Target, Recombinase A from Pirellulaceae (possibly a single domain of the protein): MSTDHHFNDPRQTIADLQQQIRSLERGTVSTEITIRKTGCLALDTMFPQQGVRPGSLVEWIESGTASGAGTLSLLIGRQVCQPMRPIFLIDPRQQLYPPSLAALGIDLSRLVLVRPTTKRDALWACEEALRSRSAGIVWAQIDHLSVTAARRLRLAVEDSESVCFLIRPHQALQQPSWAEVRLVVEPQPSHSESPRYRVSVAYSQGRTLRSTTDIQIDRHRGTIDEFSHPATKGSLLLVS

Starting minibinder, 76 residues: MLTEEEKRKILALIKLNVIEAILSGMEDDAPVSIWLAGIEVDPDPDIRIEKEAGGHLISRKRKDFDEALKRLKEKL

The two are predicted to dock like this:
């Protein structure tokens, strides 16, 4: 029996690399929870397990142009992505720009930005990144998604450490989906340094504690906080 | 326990292998561009590796990626 391997073994497979990552994660990552928190308690309660479940598919649905679904999903994706895993962004609209992603706090060394030119290639890239089972997050802009393709994506992410975030146009609400959670994101009146959004649950596989919340992004701190409208003090004062 | 350099190398290899898998399902003449960082390689216009925004942009038809991926893996 030979004790020597090939010098310069030409094979490093995704499976071997995943095993190395799993070893690192077990040695350095808390074992407290499998559910991943978004960093915003109000948003966590809009998921049936009060956070993002590894191996899940979540849809972020635009309310219209400039709705904030893309920006919010990137910030949450950064937060829920397991350390030491790559971030795959599938951008067929060719709207993502790496310096802007860095400004959102995305570690560019973990990033792969894929810009396919057809809807077929965008869906294929998303599915293959998920099937690798090595991504922390696969984020993809998908305009149209057949029932069959949606099922393939759900199966590709199931039982993995990856999370799949699909950014869908508003019209996607009229289409069936295999997503565990579907969230609609609308912009709200805000100051330029503190963008605000309303997030609503359009669908959830299980019961959620909250169906809508308003949130605010603090650009200085890089955080997401619940925003509550001021209480109606006039009514209280009139009584007294 | 892995050093920070070993962690970066493992991450880079994962990224490149997944990119290879993605490209394998595209037609040879499909236009696609891929941006990634964390690997130092000189720009080479003959195989379309360009430096952009702190990373490397590879823009061309799917069939033109084989040499670029080989170069990137050799730098690891």

The site included a largely hydrophobic patch around target P86, F88 and V112, a strand containing L113 to R115, and a neighbouring helix carrying D121, W124 and E128. The binder's first helix lay across the patch, reaching both this helix and the one bearing target L17. Its first strand paired with the target strand through the backbones of S33 and W35. All structures and binding effects described here were computed rather than measured. Each step mutated the parent, the best design up to that point.

Step 1 introduced L11M+V32A, which was predicted to bind about as well as the parent. The longer methionine kept the leucine's contacts with target P86 and R110 and also reached M84 and R85. Position 32 only grazed the target strand, with either side chain. Binder E27 gained a hydrogen bond to target T118, while binder P31 stopped packing against T117. The starting design remained the parent.

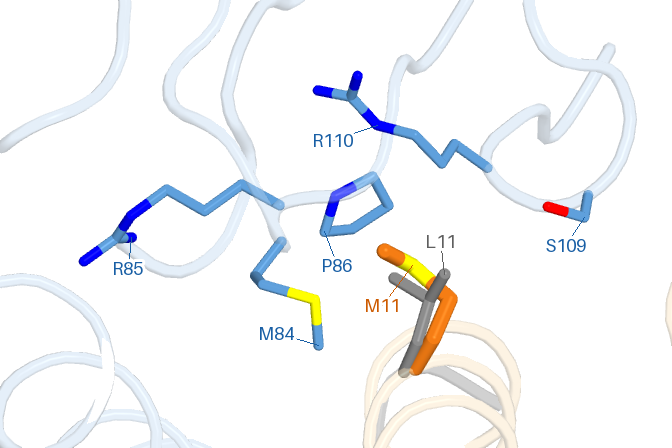
L11M beside target M84, R85, P86 and R110, with the old side chain gray, the new one orange and target residues blue. Each close-up shows one of several predicted models, with close polar atoms joined by dashes; some don't hold up in repeat predictions, and the text doesn't count them.

In step 2, A21S seemingly left the predicted affinity unchanged. The alanine had only brushed target W124 and E128, whereas the serine packed against E128 and hydrogen-bonded to it. Such a bond may do little more than replace those both groups make with water. The mutation was not kept.

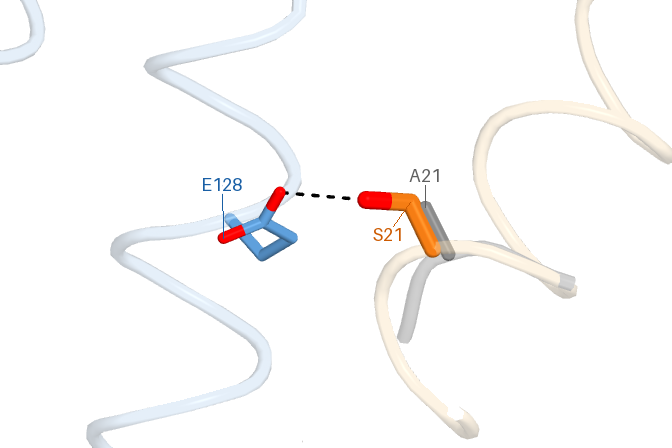
A21S beside target E128.

The L11V variant of step 3, modelled with the target, appeared no different as a binder. The shorter valine gave up target P86 and R110 and rested on M84 instead. Binder A37 picked up target L108, and binder W35 lost L111. Position 11 thus seemed to tolerate hydrophobic side chains of different lengths, and leucine stayed.

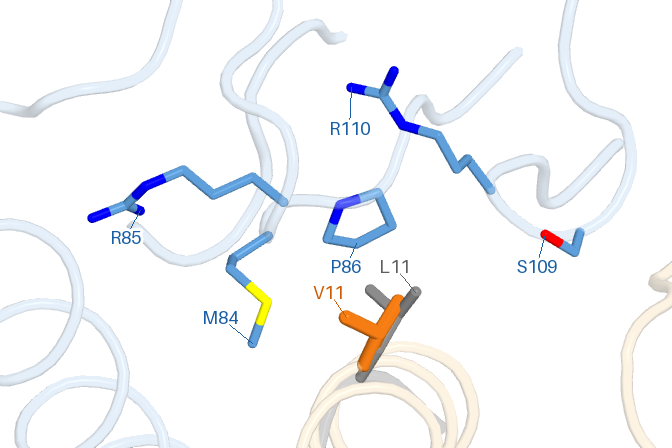
L11V beside target M84, R85, P86 and R110.

Step 4 combined K7Q+A21N+E27L, which was expected to bind much like the parent. Glutamine lay against target M84 as the lysine had, and the neutral asparagine packed on target E128. L27 met target R120 and D121, with a backbone hydrogen bond to the latter, where the glutamate had made no steady contact. These added contacts brought no net predicted gain, and the parent was unchanged.

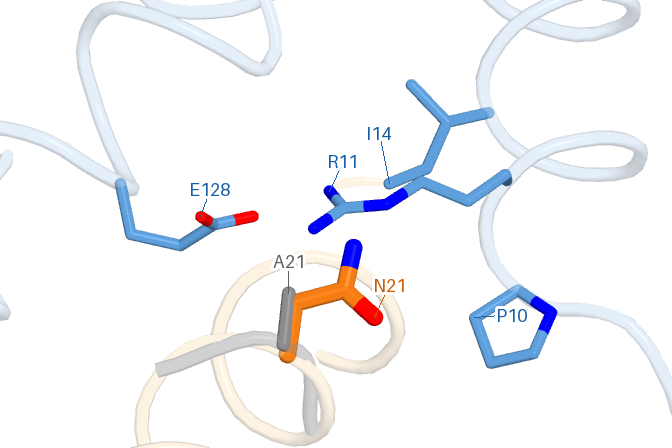
A21N with target P10, R11, I14 and E128.

In step 5, I14T+M26F seemingly raised the predicted affinity. The isoleucine had touched target L17, I21 and P86, while the smaller, more polar threonine kept only P86. Phenylalanine occupied the methionine's place against target D121 and W124. An aromatic ring can pack well against tryptophan, but no new contact accounted for the gain, and neither mutation could be credited alone. This variant became the parent.

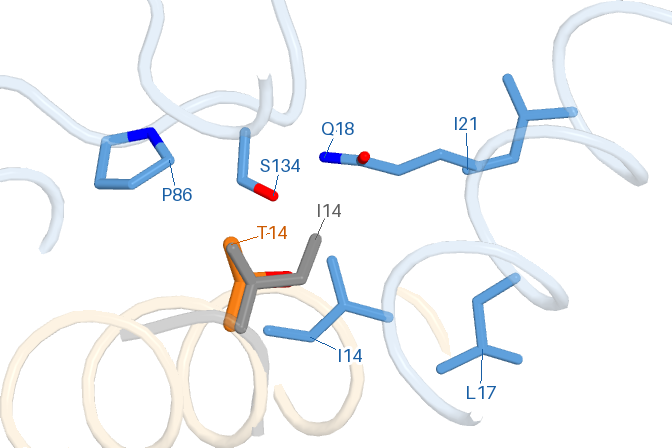
I14T among target I14, L17, I21 and P86.

The K73Q variant of step 6 was modelled as a weaker binder. Position 73 lay in the binder's second helix, and neither residue touched the target steadily, so the contacts did not explain the loss. Removing the positive charge might have affected the binder's own fold or its long-range electrostatics. Lysine was retained.

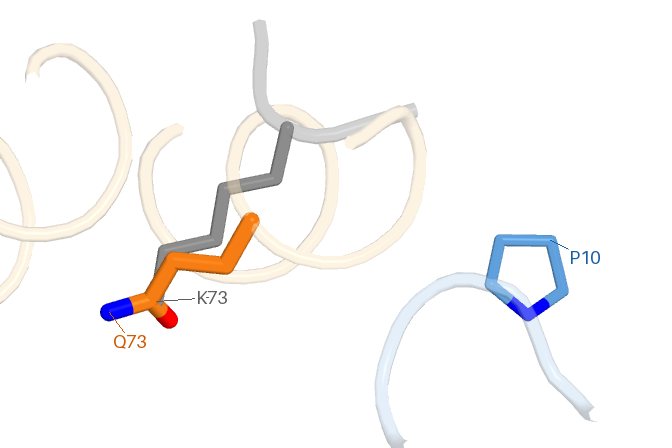
K73Q with target P10.

Step 7 tested T14L+G25F, which was predicted to bind about as well as the parent. Leucine kept target P86 and added target I14, L17 and S134. Phenylalanine packed on target W124 and E128, where the glycine had barely reached the surface. However, binder V18 lost target A129, and binder I22 lost its backbone hydrogen bond to W124. The extra bulk may have shifted the helix, trading old contacts for new. Neither mutation was kept.

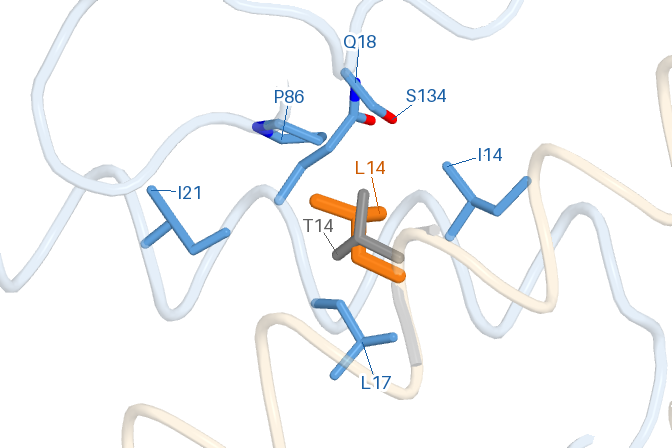
T14L among target I14, L17, P86 and S134.

In step 8, P31L seemingly increased the predicted affinity. In the parent, this proline in the binder's first strand packed against target T117, whereas the leucine made a backbone hydrogen bond to it. Proline restricts the backbone and lacks an amide hydrogen, so replacing it may have let the strand settle better. The starting design had also bonded to T117 through its proline backbone, so the bond alone was an incomplete explanation. L31 was carried forward.

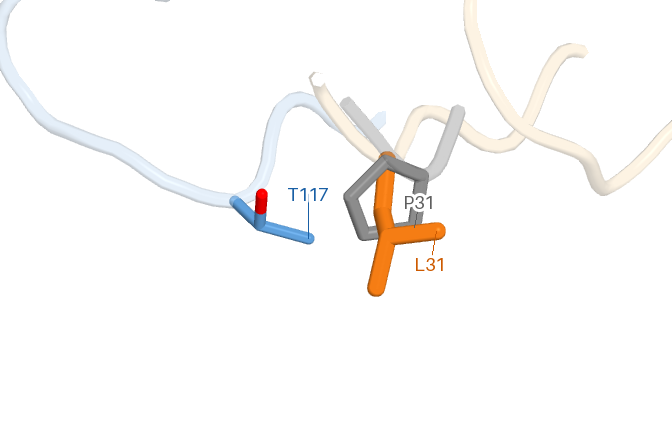
P31L beside target T117.

The A30I+L31Y variant of step 9 was modelled as a much weaker binder. In the parent, A30 skimmed target D121 and the L31 backbone bonded to T117. The variant could not be placed reliably on the target, so its contacts were unknown. Enlarging adjacent side chains may have crowded the junction of loop and strand, although either mutation could have been responsible. Both were discarded.

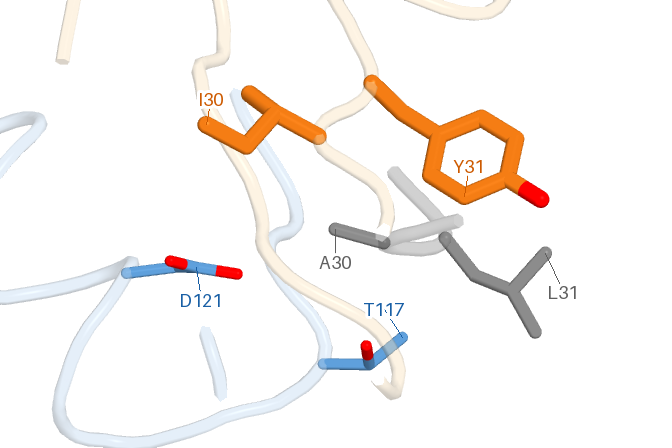
A30I+L31Y laid onto the parent's pose, with target T117 and D121.

Step 10 introduced A21R+D46N+K75S, which was predicted to bind better than the parent. The alanine had by now come to rest against target E128; arginine formed a salt bridge with that glutamate and packed on S132. Binder I34 also gained target V114. Positions 46 and 75 had no steady target contact before or after. Charge pairing was a plausible source of the gain, since uncharged serine and asparagine at position 21 had brought none, but A21R was not tested alone. All three mutations entered the parent.

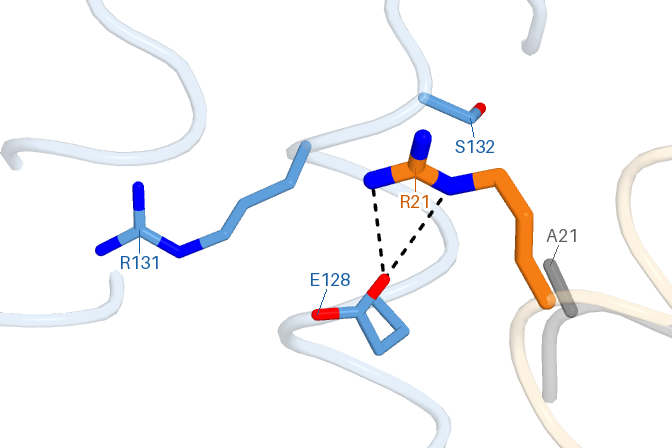
A21R beside target E128, R131 and S132.

In step 11, D29E+E52I+F65W seemingly left the predicted affinity where it was. In the binder's second strand, E52 had grazed target Y97 and P98, and isoleucine packed on P98 and P99, a reasonable match for their nonpolar rings. Positions 29 and 65 stayed clear of the target. Binder K15, I19 and A53 added contacts, but binder L31 lost its packing and hydrogen bond with T117, perhaps offsetting them. The parent was retained.

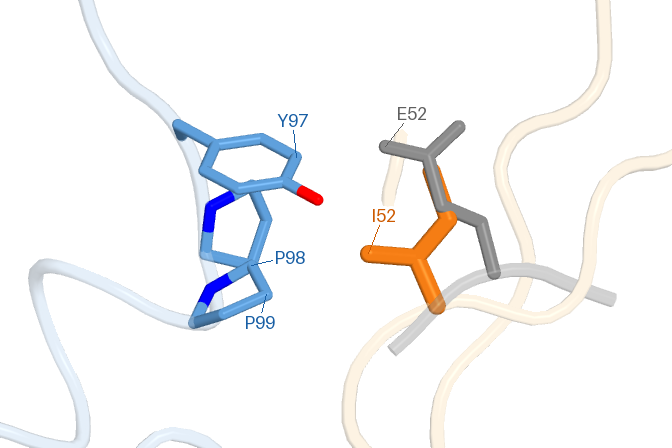
E52I beside target Y97, P98 and P99.

The F26M reversion of step 12 appeared, in the model, to bind no differently. Methionine kept target D121 and W124 but not P116, which the phenylalanine had also reached in this parent. Binder I34 lost target V114 and W35 lost L111, while A37 gained L108. The ring was apparently dispensable in this background, which cautioned against crediting it for step 5. F26 stayed.

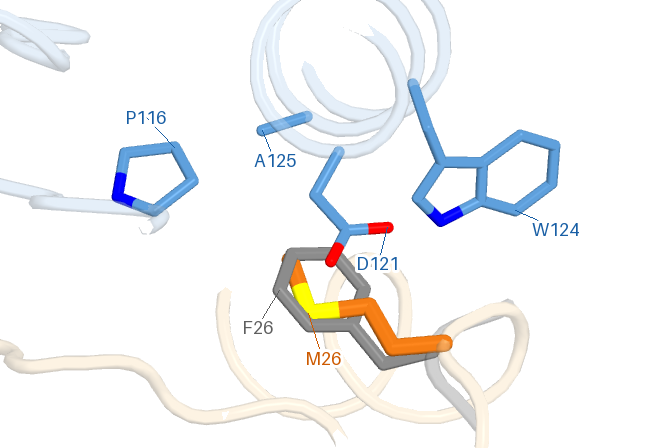
F26M among target P116, D121, W124 and A125.

Step 13 combined I39V+P43S+D64Y, which was expected to bind about the same as the parent. All three positions were in binder loops, and none engaged the target steadily in either form, consistent with the outcome. Binder W35 no longer packed on target L113, at no evident predicted cost. The mutations were dropped.

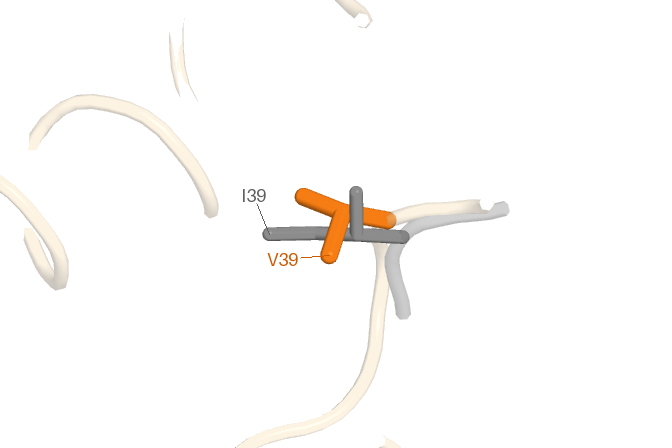
I39V, with no target residue close enough to be drawn.

In step 14, K15H+I22L+F26H seemingly lowered the predicted affinity by a large margin. In the parent, K15 lay on target P86 and V112 and hydrogen-bonded to the S109 backbone. I22 packed on target F88 and A125 and made a backbone hydrogen bond to W124, and F26 covered P116, D121 and W124. No trustworthy model of the variant complex emerged. Histidine lacks the reach of lysine and is more polar than phenylalanine, and leucine branches differently from isoleucine, so any of the three could have disturbed the fit. None was kept.

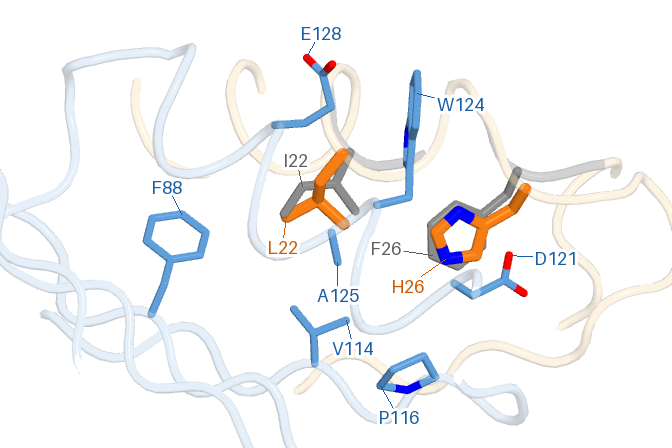
I22L+F26H among target F88, P116, D121, W124 and A125.

The P43S variant of step 15 was modelled as neither stronger nor weaker. Neither proline nor serine at this loop position made steady contact with the target, and the result agreed with step 13. The parent kept its proline.

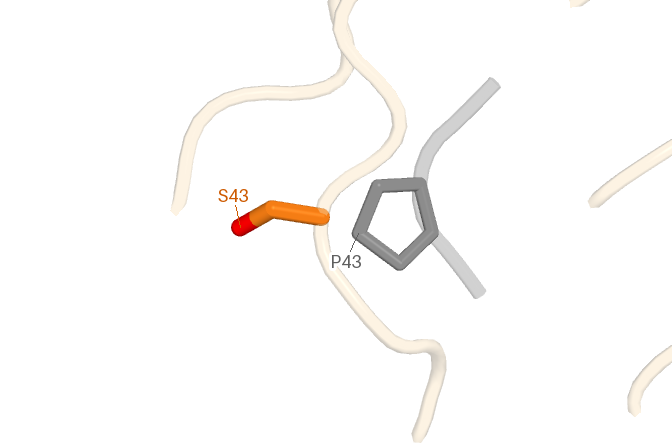
P43S, with no target residue near enough to be shown.

Step 16 tested E6Y+L57F+K73E, which was predicted to bind worse than the parent. Tyrosine only brushed target L17, as the glutamate had. In the binder's third strand, L57 had skimmed target R115, and phenylalanine packed on P98, L113 and R115. Binder L36, A37 and E52 also gained contacts, while position 73 still had none. The contacts did not explain the decline. K73E was a suspect, given step 6, but was not isolated. The parent stood.

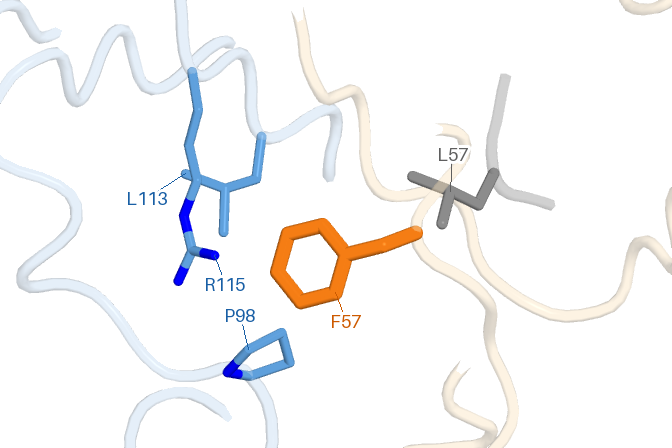
L57F beside target P98, L113 and R115.

The best design carried I14T+A21R+M26F+P31L+D46N+K75S. It had a confidently modelled interface and was predicted to bind far better than the starting design.

Final sequence: MLTEEEKRKILALTKLNVIERILSGFEDDALVSIWLAGIEVDPDPNIRIEKEAGGHLISRKRKDFDEALKRLKESL

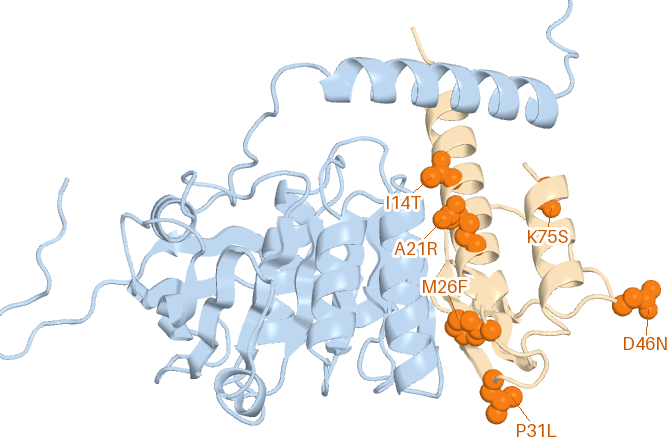
The final complex, with the target pale blue, the binder pale orange and side chains that differ from the start as orange spheres.

Overall, the predictions favored a helix presenting hydrophobic L11, V18, I19 and I22 to the target surface around P86, F88, V112 and A125. Polar groups completed this face, with T14 on target P86, the long K15 reaching the S109 backbone, and positively charged R21 opposite E128. Position 26 accepted phenylalanine or methionine against target W124. Alongside the helix, the binder's S33 and W35 paired with the backbone of target R115 and L113, the large W35 ring covered P98 and L108, and leucine was preferred to proline at position 31.

The predictions argued against enlarging positions 30 and 31 together, altering 15, 22 and 26 together, or removing K73 despite its lack of steady target contact. Extra hydrophobic packing at the margins brought no predicted gain in the combinations tried.